Varying a nanobody against the ribosomal silencing factor RsfS

The starting design was a 126-residue nanobody with no reliably placed position on its target, the ribosomal silencing factor RsfS from Actinomycetota. All structures and changes in binding described here were computed, not measured.

Target sequence: MEAQEIVEIAAQAAAEKLATDISIIDVSSIFVITDYFMICSGQTGRQVQTIAENIEDKLRELKVRKIGLEGDKEKSWILLDFGAVIVHIFTQEQRNFYQLEKLWSDAPRRTWETG

Starting nanobody: QVQLVESGGGLVQAGGSLRLSCAVSGRTISTFIMGWFRQAPGKEREFVAGIRGITGLAYVADSAKGRFTISRDNAKNSVYLQMDSLKPEDTALYYCAALDAKPPFYLKGEEDADYWGQGTQVTVSS

A model of the two together, with the target as the first chain:
């Protein structure tokens, strides 16, 4: 499955669980295996976890398995590593504090819009 | 007490390969985001490659993409930089660095690092 398909499925799965500010960043010039970051927000640690679980479930149905997982106890941040796609899910507070996107400010990016 | 010790530098002809090692003591590398930086004479220290210790997620600078590979060995508490297709422009003092793995950060700027090694010299002759 192509990286663009993976990241779009992840974005749709995040949107289904009401993730906000879903951003897709093309990092293929920076990372060896990874082509895209997806960064999104939830309001609570519980919602962050629910978003992460739905992304994982949707991709697993398509035989795309998580190869890495990071996060804190409060679930204020979760990192899902799918190889070609890395997903970062934050509470809005933690996203505002860290502003992770600025580390790759010159990488191409787009906002995921769903109707 | 955290210490980072680089090894594996040396003199190599252009087109050749070297493998740098960074042995970490005091804490396990899974608690860090590890990276390699380099400094050529008269230049600023620049990012080369980084790796998240817990997952092994690796990333490299544009100048190193396709030629350098960062990896880790948790059992040896060590990080490696495999450098292939070396060019004279790669001549520099290479440093291992560690960032205390705080949620969402990546090690990319020298001011991000909490710990540094002493450096190992890589010299690529034409």
């Amino acid at each position: 499955m192509e990286a663009q398909e993976i990241v779009e499925i992840a974005a749709q799965a995040a949107a289904e669980k009401l993730a906000t500010d879903i951003s897709i960043i093309d990092v293929s010039s920076i990372f060896v295996i990874t082509d895209y970051f997806m960064i999104c927000s939830g309001q609570t640690g519980r919602q962050v976890q629910t978003i992460a679980e739905n992304i994982e479930d949707k991709l697993r149905e398509l035989k795309v398995r998580k190869i890495g997982l990071e996060g804190d106890k409060e679930k204020s941040w979760i990192l899902l590593d799918f190889g070609a796609v890395i997903v970062h899910i934050f509470t809005q507070e933690q996203r505002n504090f860290y502003q992770l996107e600025k580390l790759w400010s010159d990488a191409p990016r787009r906002t995921w819009e769903t109707g | 007490q955290v210490q980072l010790v680089e090894s594996g530098g040396g003199l190599v002809q252009a087109g050749g390969s070297l493998r740098l090692s960074c042995a970490v003591s005091g804490r396990t590398i899974s608690t860090f985001i590890m990276g390699w930086f380099r400094q050529a004479p008269g230049k600023e220290r620049e990012f080369v490659a980084g790796i998240r210790g817990i997952t092994g997620l690796a990333y490299v600078a544009d100048s190193a993409k396709g030629r350098f590979t960062i990896s880790r060995d948790n059992a040896k508490n060590s990080v490696y930089l495999q450098m292939d297709s070396l060019k004279p422009e790669d001549t520099a003092l290479y440093y291992c660095a560690a960032l205390d793995a705080k949620p969402p950060f990546y090690l990319k700027g020298e001011e991000d690092a909490d710990y540094w090694g002493q450096g190992t010299q890589v010299t690529v002759s034409s």

Residues are numbered sequentially along each chain, without an antibody numbering scheme. Each trial mutated the best design so far, called the incumbent.

Trial 1 made L57I in the binder's CDR2 loop, where Leu57 had no dependable contacts to describe. The mutation presumably made the binder far superior to the starting design, and it was carried forward. The nanobody now had a defined position, with Ile57 against the target's Phe31, Leu79, Asp81 and Ile86. Isoleucine branches closer to the backbone than leucine, and that shape may have suited this largely hydrophobic patch.

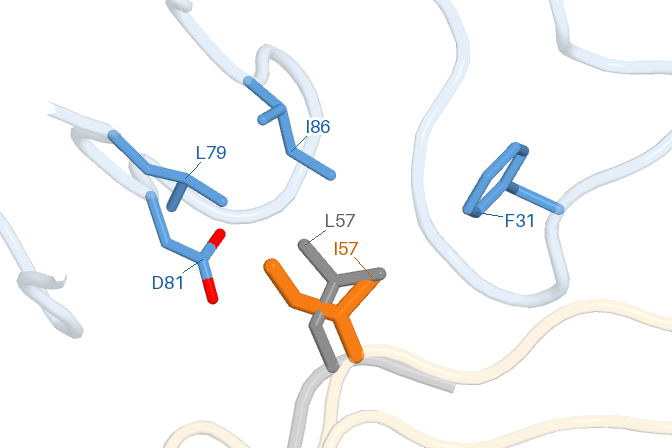
L57I beside target Phe31, Leu79, Asp81 and Ile86, with the old side chain gray, the new one orange and target residues blue. Each close-up shows one of several predicted models, with close polar atoms joined by dashes; the discussion ignores those that don't recur across predictions.

Trial 2 tried I57Y, replacing the isoleucine that lay on that patch. With tyrosine, the binder was predicted to hold the target far less firmly, and no clear binding position remained. The large ring probably did not fit where a compact side chain had.

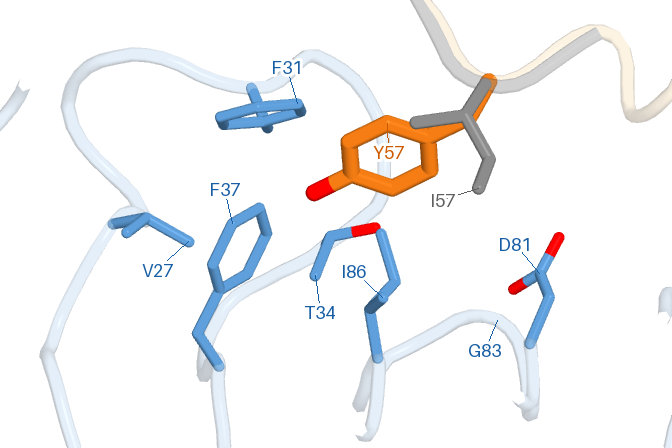
I57Y laid onto the incumbent's pose, near target Phe31, Asp81 and Ile86.

Trial 3 made R52W in CDR2. Arg52 had rested on the target's Leu79 and formed a salt bridge with its Glu70. Predicted binding was much worse than the incumbent's, and the placement became uncertain. Tryptophan offers a hydrophobic surface but no positive charge, so losing the salt bridge was a plausible cause.

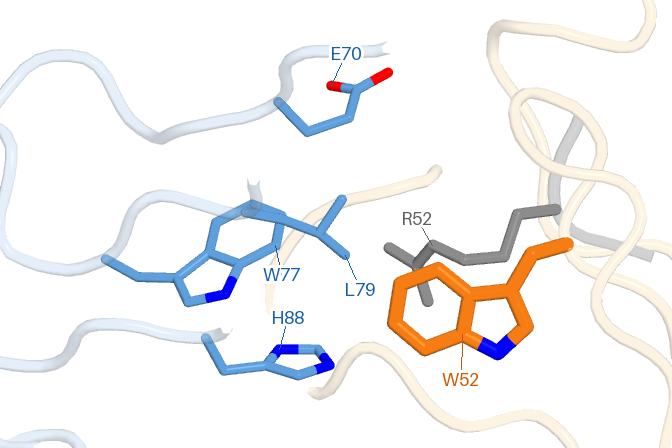
R52W with target Glu70, Trp77, Leu79 and His88.

Trial 4 moved to CDR3 with F105W, where Phe105 had leaned on the target's Tyr98. This presumably left the binder far inferior to the incumbent, with no trustworthy arrangement on the target. The bulkier indole may have been hard to accommodate, though the old contact alone did not explain so large a drop.

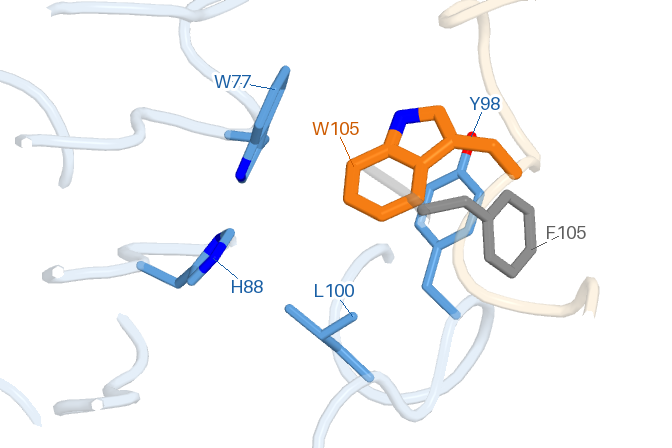
F105W laid onto the incumbent's pose, near target Trp77, His88, Tyr98 and Leu100.

Trial 5 combined R52Q, P104V and F105W. Binder Arg52 had paired with target Glu70, Pro104 had sat against target Trp77, Phe90 and Tyr98, and Phe105 had also touched Tyr98. The modelled grip was far weaker, and the nanobody had no settled position. F105W had already done as much alone, so the effects of the other two mutations could not be read.

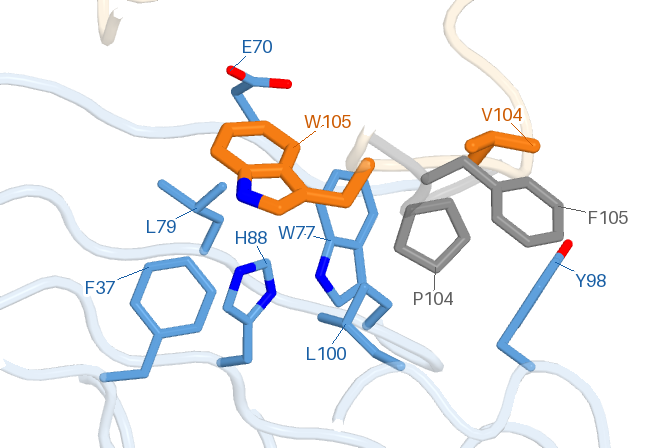
P104V and F105W laid onto the incumbent's pose, near target Trp77, His88 and Tyr98.

Trial 6 brought together R52H, P104Y and Y106E. Besides Arg52 and Pro104, it replaced binder Tyr106, which had nestled among the target's Phe31, Phe37, Leu100, Leu103 and Trp104 while touching and hydrogen-bonding to His88. Computed binding fell far below the incumbent's, and the complex was ill defined. A carboxylate in that hydrophobic pocket was likely costly, but the weakened charge at 52 or the added bulk at 104 could also have contributed.

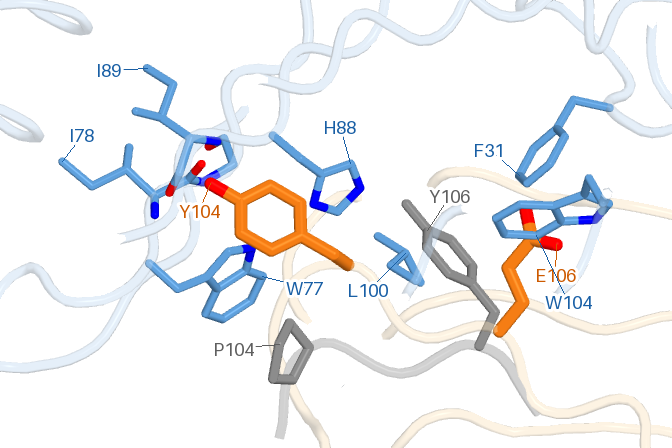
Y106E and P104Y laid onto the incumbent's pose, near target Phe31, Trp77, His88 and Trp104.

Trial 7 made I57Y, P104H and F105I, altering the CDR2 contact with the patch around target Phe31 and the CDR3 contacts around target Tyr98. The set presumably made a much poorer binder than the incumbent, and no reliable placement emerged. Tyr57 had been enough for that in trial 2, so little could be learned about His104 or Ile105.

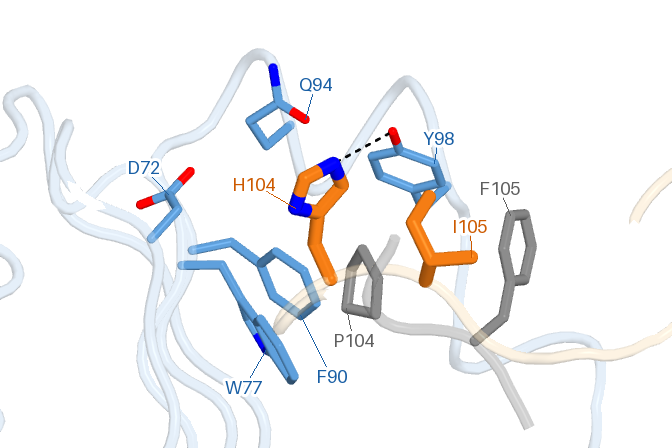
P104H and F105I with target Trp77, Phe90, Gln94 and Tyr98.

Trial 8 tested I54R in CDR2, where Ile54 had lain against the target's Glu70. With arginine, the binder was expected to hold on far less firmly, and its position became doubtful. An acidic neighbor might seem to invite a positive charge, but binder Arg52 already paired with Glu70, and a second arginine may have crowded or repelled it.

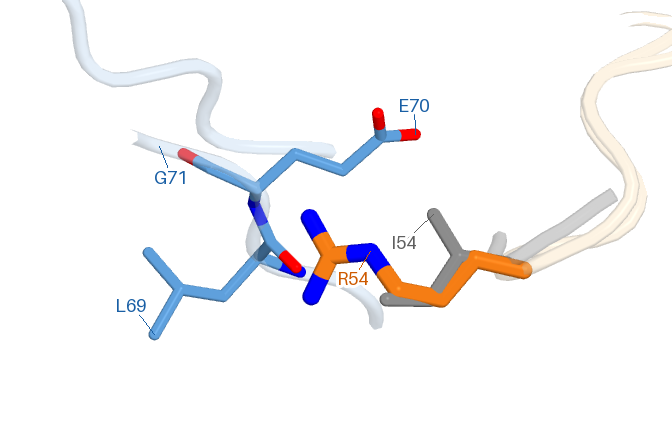
I54R laid onto the incumbent's pose, near target Leu69, Glu70 and Gly71.

Trial 9 made Y59D in CDR2. Tyr59 had covered the target's Ile30 and Phe31. Predicted binding was far worse than the incumbent's, with no convincing fit. Aspartate is short and charged, and probably could not replace a ring against these hydrophobic loop residues.

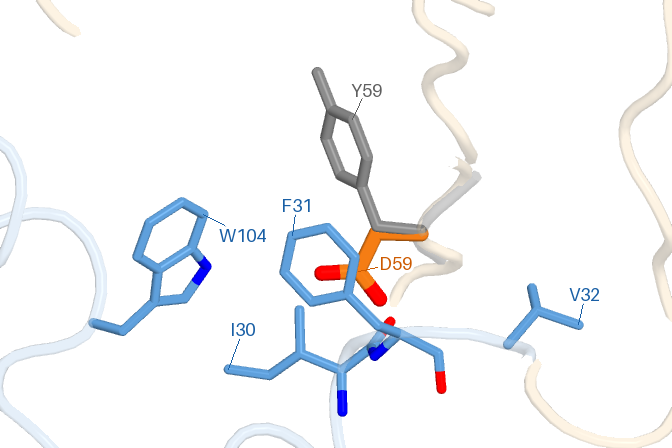
Y59D laid onto the incumbent's pose, near target Ile30, Phe31, Val32 and Trp104.

Trial 10 tried Y59G, removing the side chain that touched target Ile30 and Phe31. This presumably made the binder far inferior to the incumbent, and its location was again unresolved. Since glycine carries no charge, the two trials together suggested that losing the ring was the shared problem.

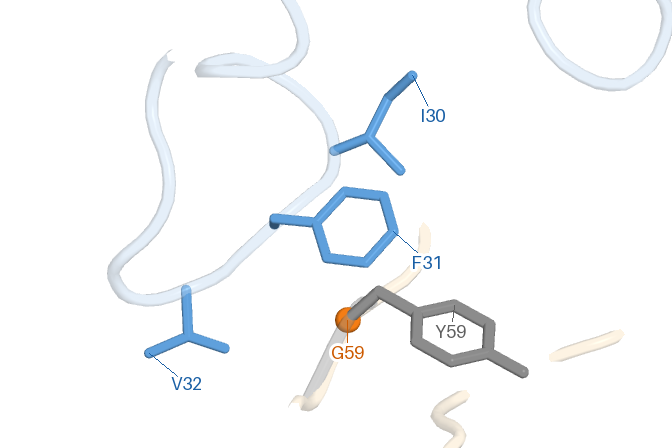
Y59G laid onto the incumbent's pose, near target Ile30, Phe31 and Val32.

Trial 11 made Y106R, replacing the CDR3 tyrosine that filled the target's hydrophobic pocket and hydrogen-bonded to its His88. The binder was modelled as holding the target far more loosely, without a definite position. Arginine can donate hydrogen bonds, but burying its charge was probably unfavorable, as inferred for glutamate in trial 6.

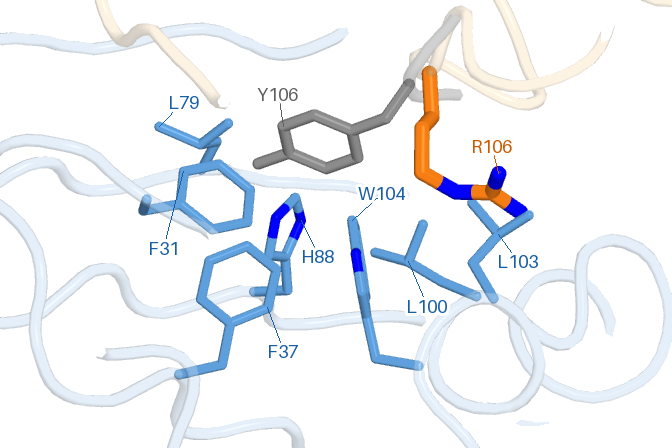
Y106R laid onto the incumbent's pose, near target Phe31, Phe37, His88, Leu100 and Trp104.

Trial 12 made I54L at the CDR2 residue resting on target Glu70. Predicted binding was better than the incumbent's, and this variant took its place. Leu54 still lay against Glu70, while binder Phe105 lost its contact with target Tyr98. These contacts did not explain the gain, although leucine may have let the loop settle more comfortably.

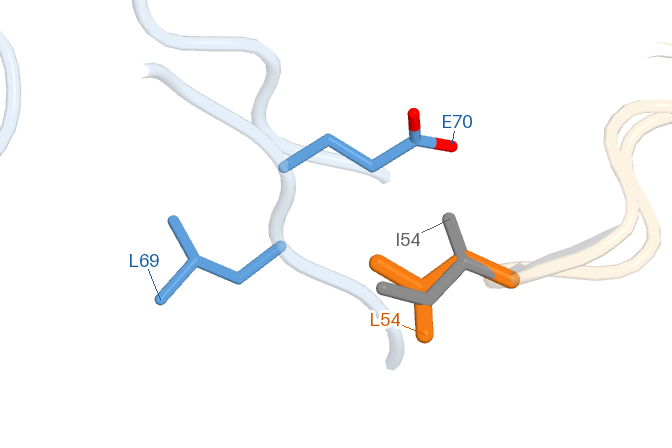
I54L with target Leu69 and Glu70.

Trial 13 combined L54R, I57L and K108L. Binder Leu54 had touched target Glu70, and Ile57 the patch around Phe31. Lys108, in CDR3, had rested on target Trp104 and hydrogen-bonded to the backbone of target Leu103. The combination presumably left the binder far inferior to the incumbent. Arg54 touched Glu70 without a salt bridge, Leu57 kept Phe31 and Ile86 but lost Leu79 and Asp81, and Leu108 kept Trp104 but lost the hydrogen bond. Among other shifts, the backbone hydrogen bond between binder Ala58 and target Val32 disappeared. Arg54 and Leu57 had each fared poorly before, so K108L could not be judged separately.

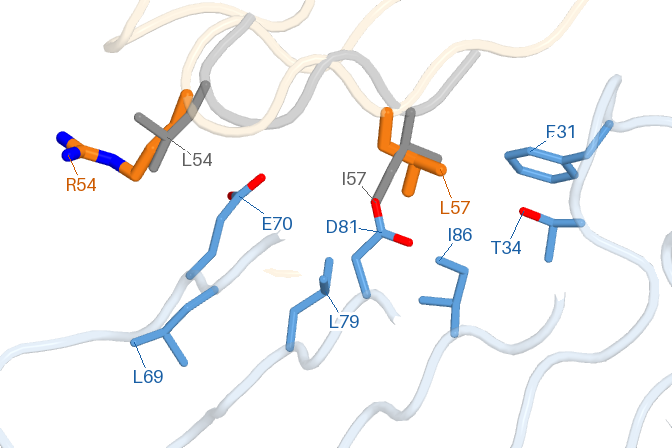
I57L and L54R with target Phe31, Glu70, Leu79, Asp81 and Ile86.

Trial 14 tested P104M, replacing the CDR3 proline that sat against target Trp77, Phe90 and Tyr98. With methionine, the binder was predicted to hold the target less firmly, so the incumbent stayed. Met104 kept Phe90 but traded Trp77 and Tyr98 for Ile39, His88 and Leu100. Binder Pro103 gained target Trp77, while binder Thr55 and Lys65 lost their packing against target Gly68 and Ser29, respectively. In this loop context, the longer side chain may have shifted the whole nanobody.

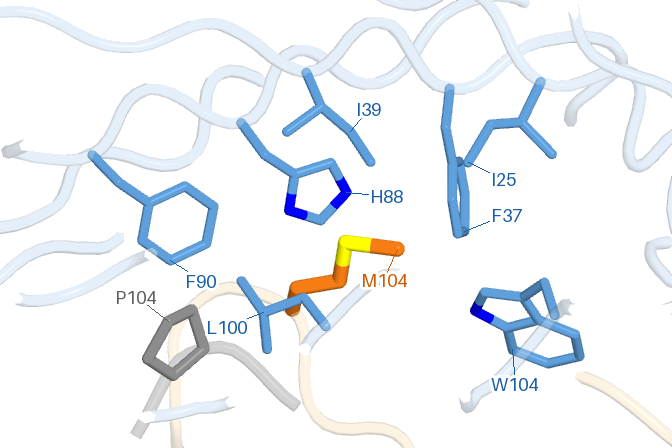
P104M with the old binder laid onto the new pose, near target Ile39, His88, Phe90 and Leu100.

Trial 15 made P103S, P104M and F105T together in CDR3. Binder Pro103 had touched target Tyr98, Pro104 had met Trp77, Phe90 and Tyr98, and Phe105 had by then come to rest on target Leu103. Computed binding was better than the incumbent's, and all three mutations were kept. This time Met104 preserved the proline's aromatic partners and added Gln94. Ser103 and Thr105 only grazed the target, and binder Arg52 gained a contact with target Trp77. Since P104M alone had done worse, its smaller neighbors may have given it the freedom to sit differently, though their separate roles were untested.

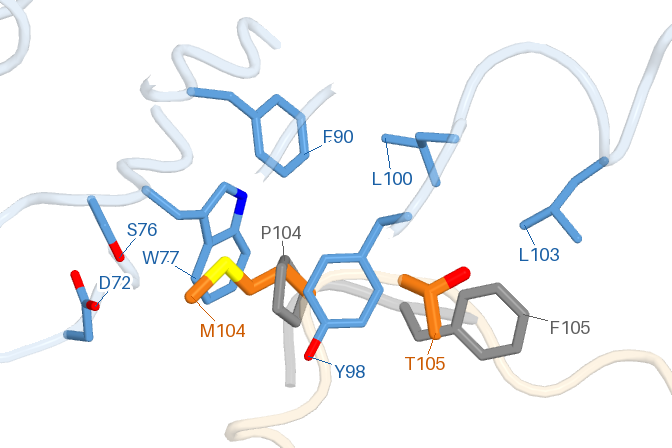
P104M and F105T with target Trp77, Phe90, Tyr98, Leu100 and Leu103.

Trial 16 made I57R, replacing the isoleucine against target Phe31, Leu79, Asp81 and Ile86. This presumably made the binder far inferior to the incumbent, and no credible placement survived. Although Asp81 offered an opposite charge, arginine was probably too long and polar for the rest of the patch.

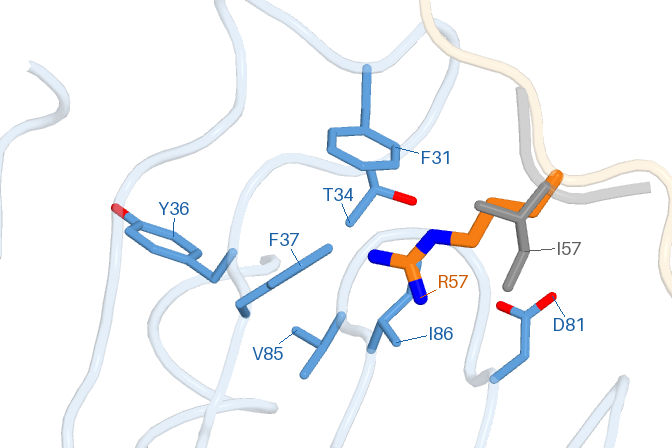
I57R laid onto the incumbent's pose, near target Phe31, Asp81 and Ile86.

The best design overall came from trial 15 and carried I54L, L57I, P103S, P104M and F105T. It had a confidently modelled interface and was predicted to bind far better than the starting nanobody.

Final nanobody: QVQLVESGGGLVQAGGSLRLSCAVSGRTISTFIMGWFRQAPGKEREFVAGIRGLTGIAYVADSAKGRFTISRDNAKNSVYLQMDSLKPEDTALYYCAALDAKSMTYLKGEEDADYWGQGTQVTVSS

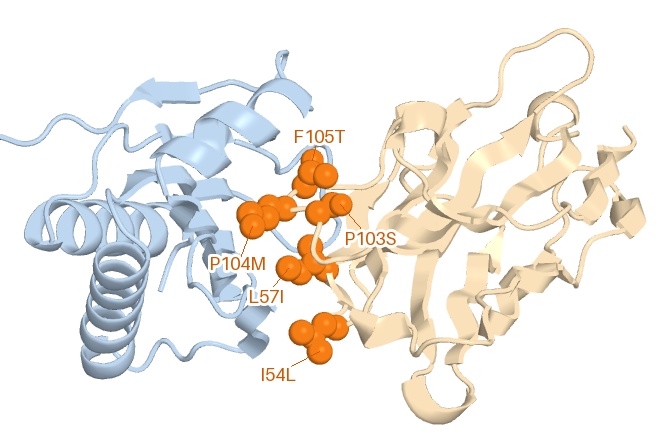
The final complex, with the target pale blue, the binder pale orange and side chains that differ from the start shown as orange spheres.

Against this target, the predictions favored closely fitted hydrophobic side chains supported by a few polar bonds. In CDR2, they favored isoleucine at 57 for the patch of target Phe31, Leu79 and Ile86, tyrosine at 59 over target Ile30 and Phe31, and arginine at 52 paired with target Glu70. Beside that glutamate, leucine suited 54 and Thr55 supplied a hydrogen bond. Binder Ala58, Val60 and Lys65 hydrogen-bonded to the backbone of the target loop from Ser28 to Val32, although those positions were never varied.

In CDR3, the predictions favored tyrosine at 106, filling the hydrophobic pocket and bonding to target His88, with Lys108 nearby reaching the backbone of target Leu103. Binder position 104 needed a nonpolar side chain against target Trp77, Phe90 and Tyr98: proline served, and methionine did better only when flanked by Ser103 and Thr105. The predictions argued against large aromatics at 52 and 57, tryptophan at 105, loss of the ring at 59, charge at 106, and arginine at 54 or 57, even with an acidic target residue close by.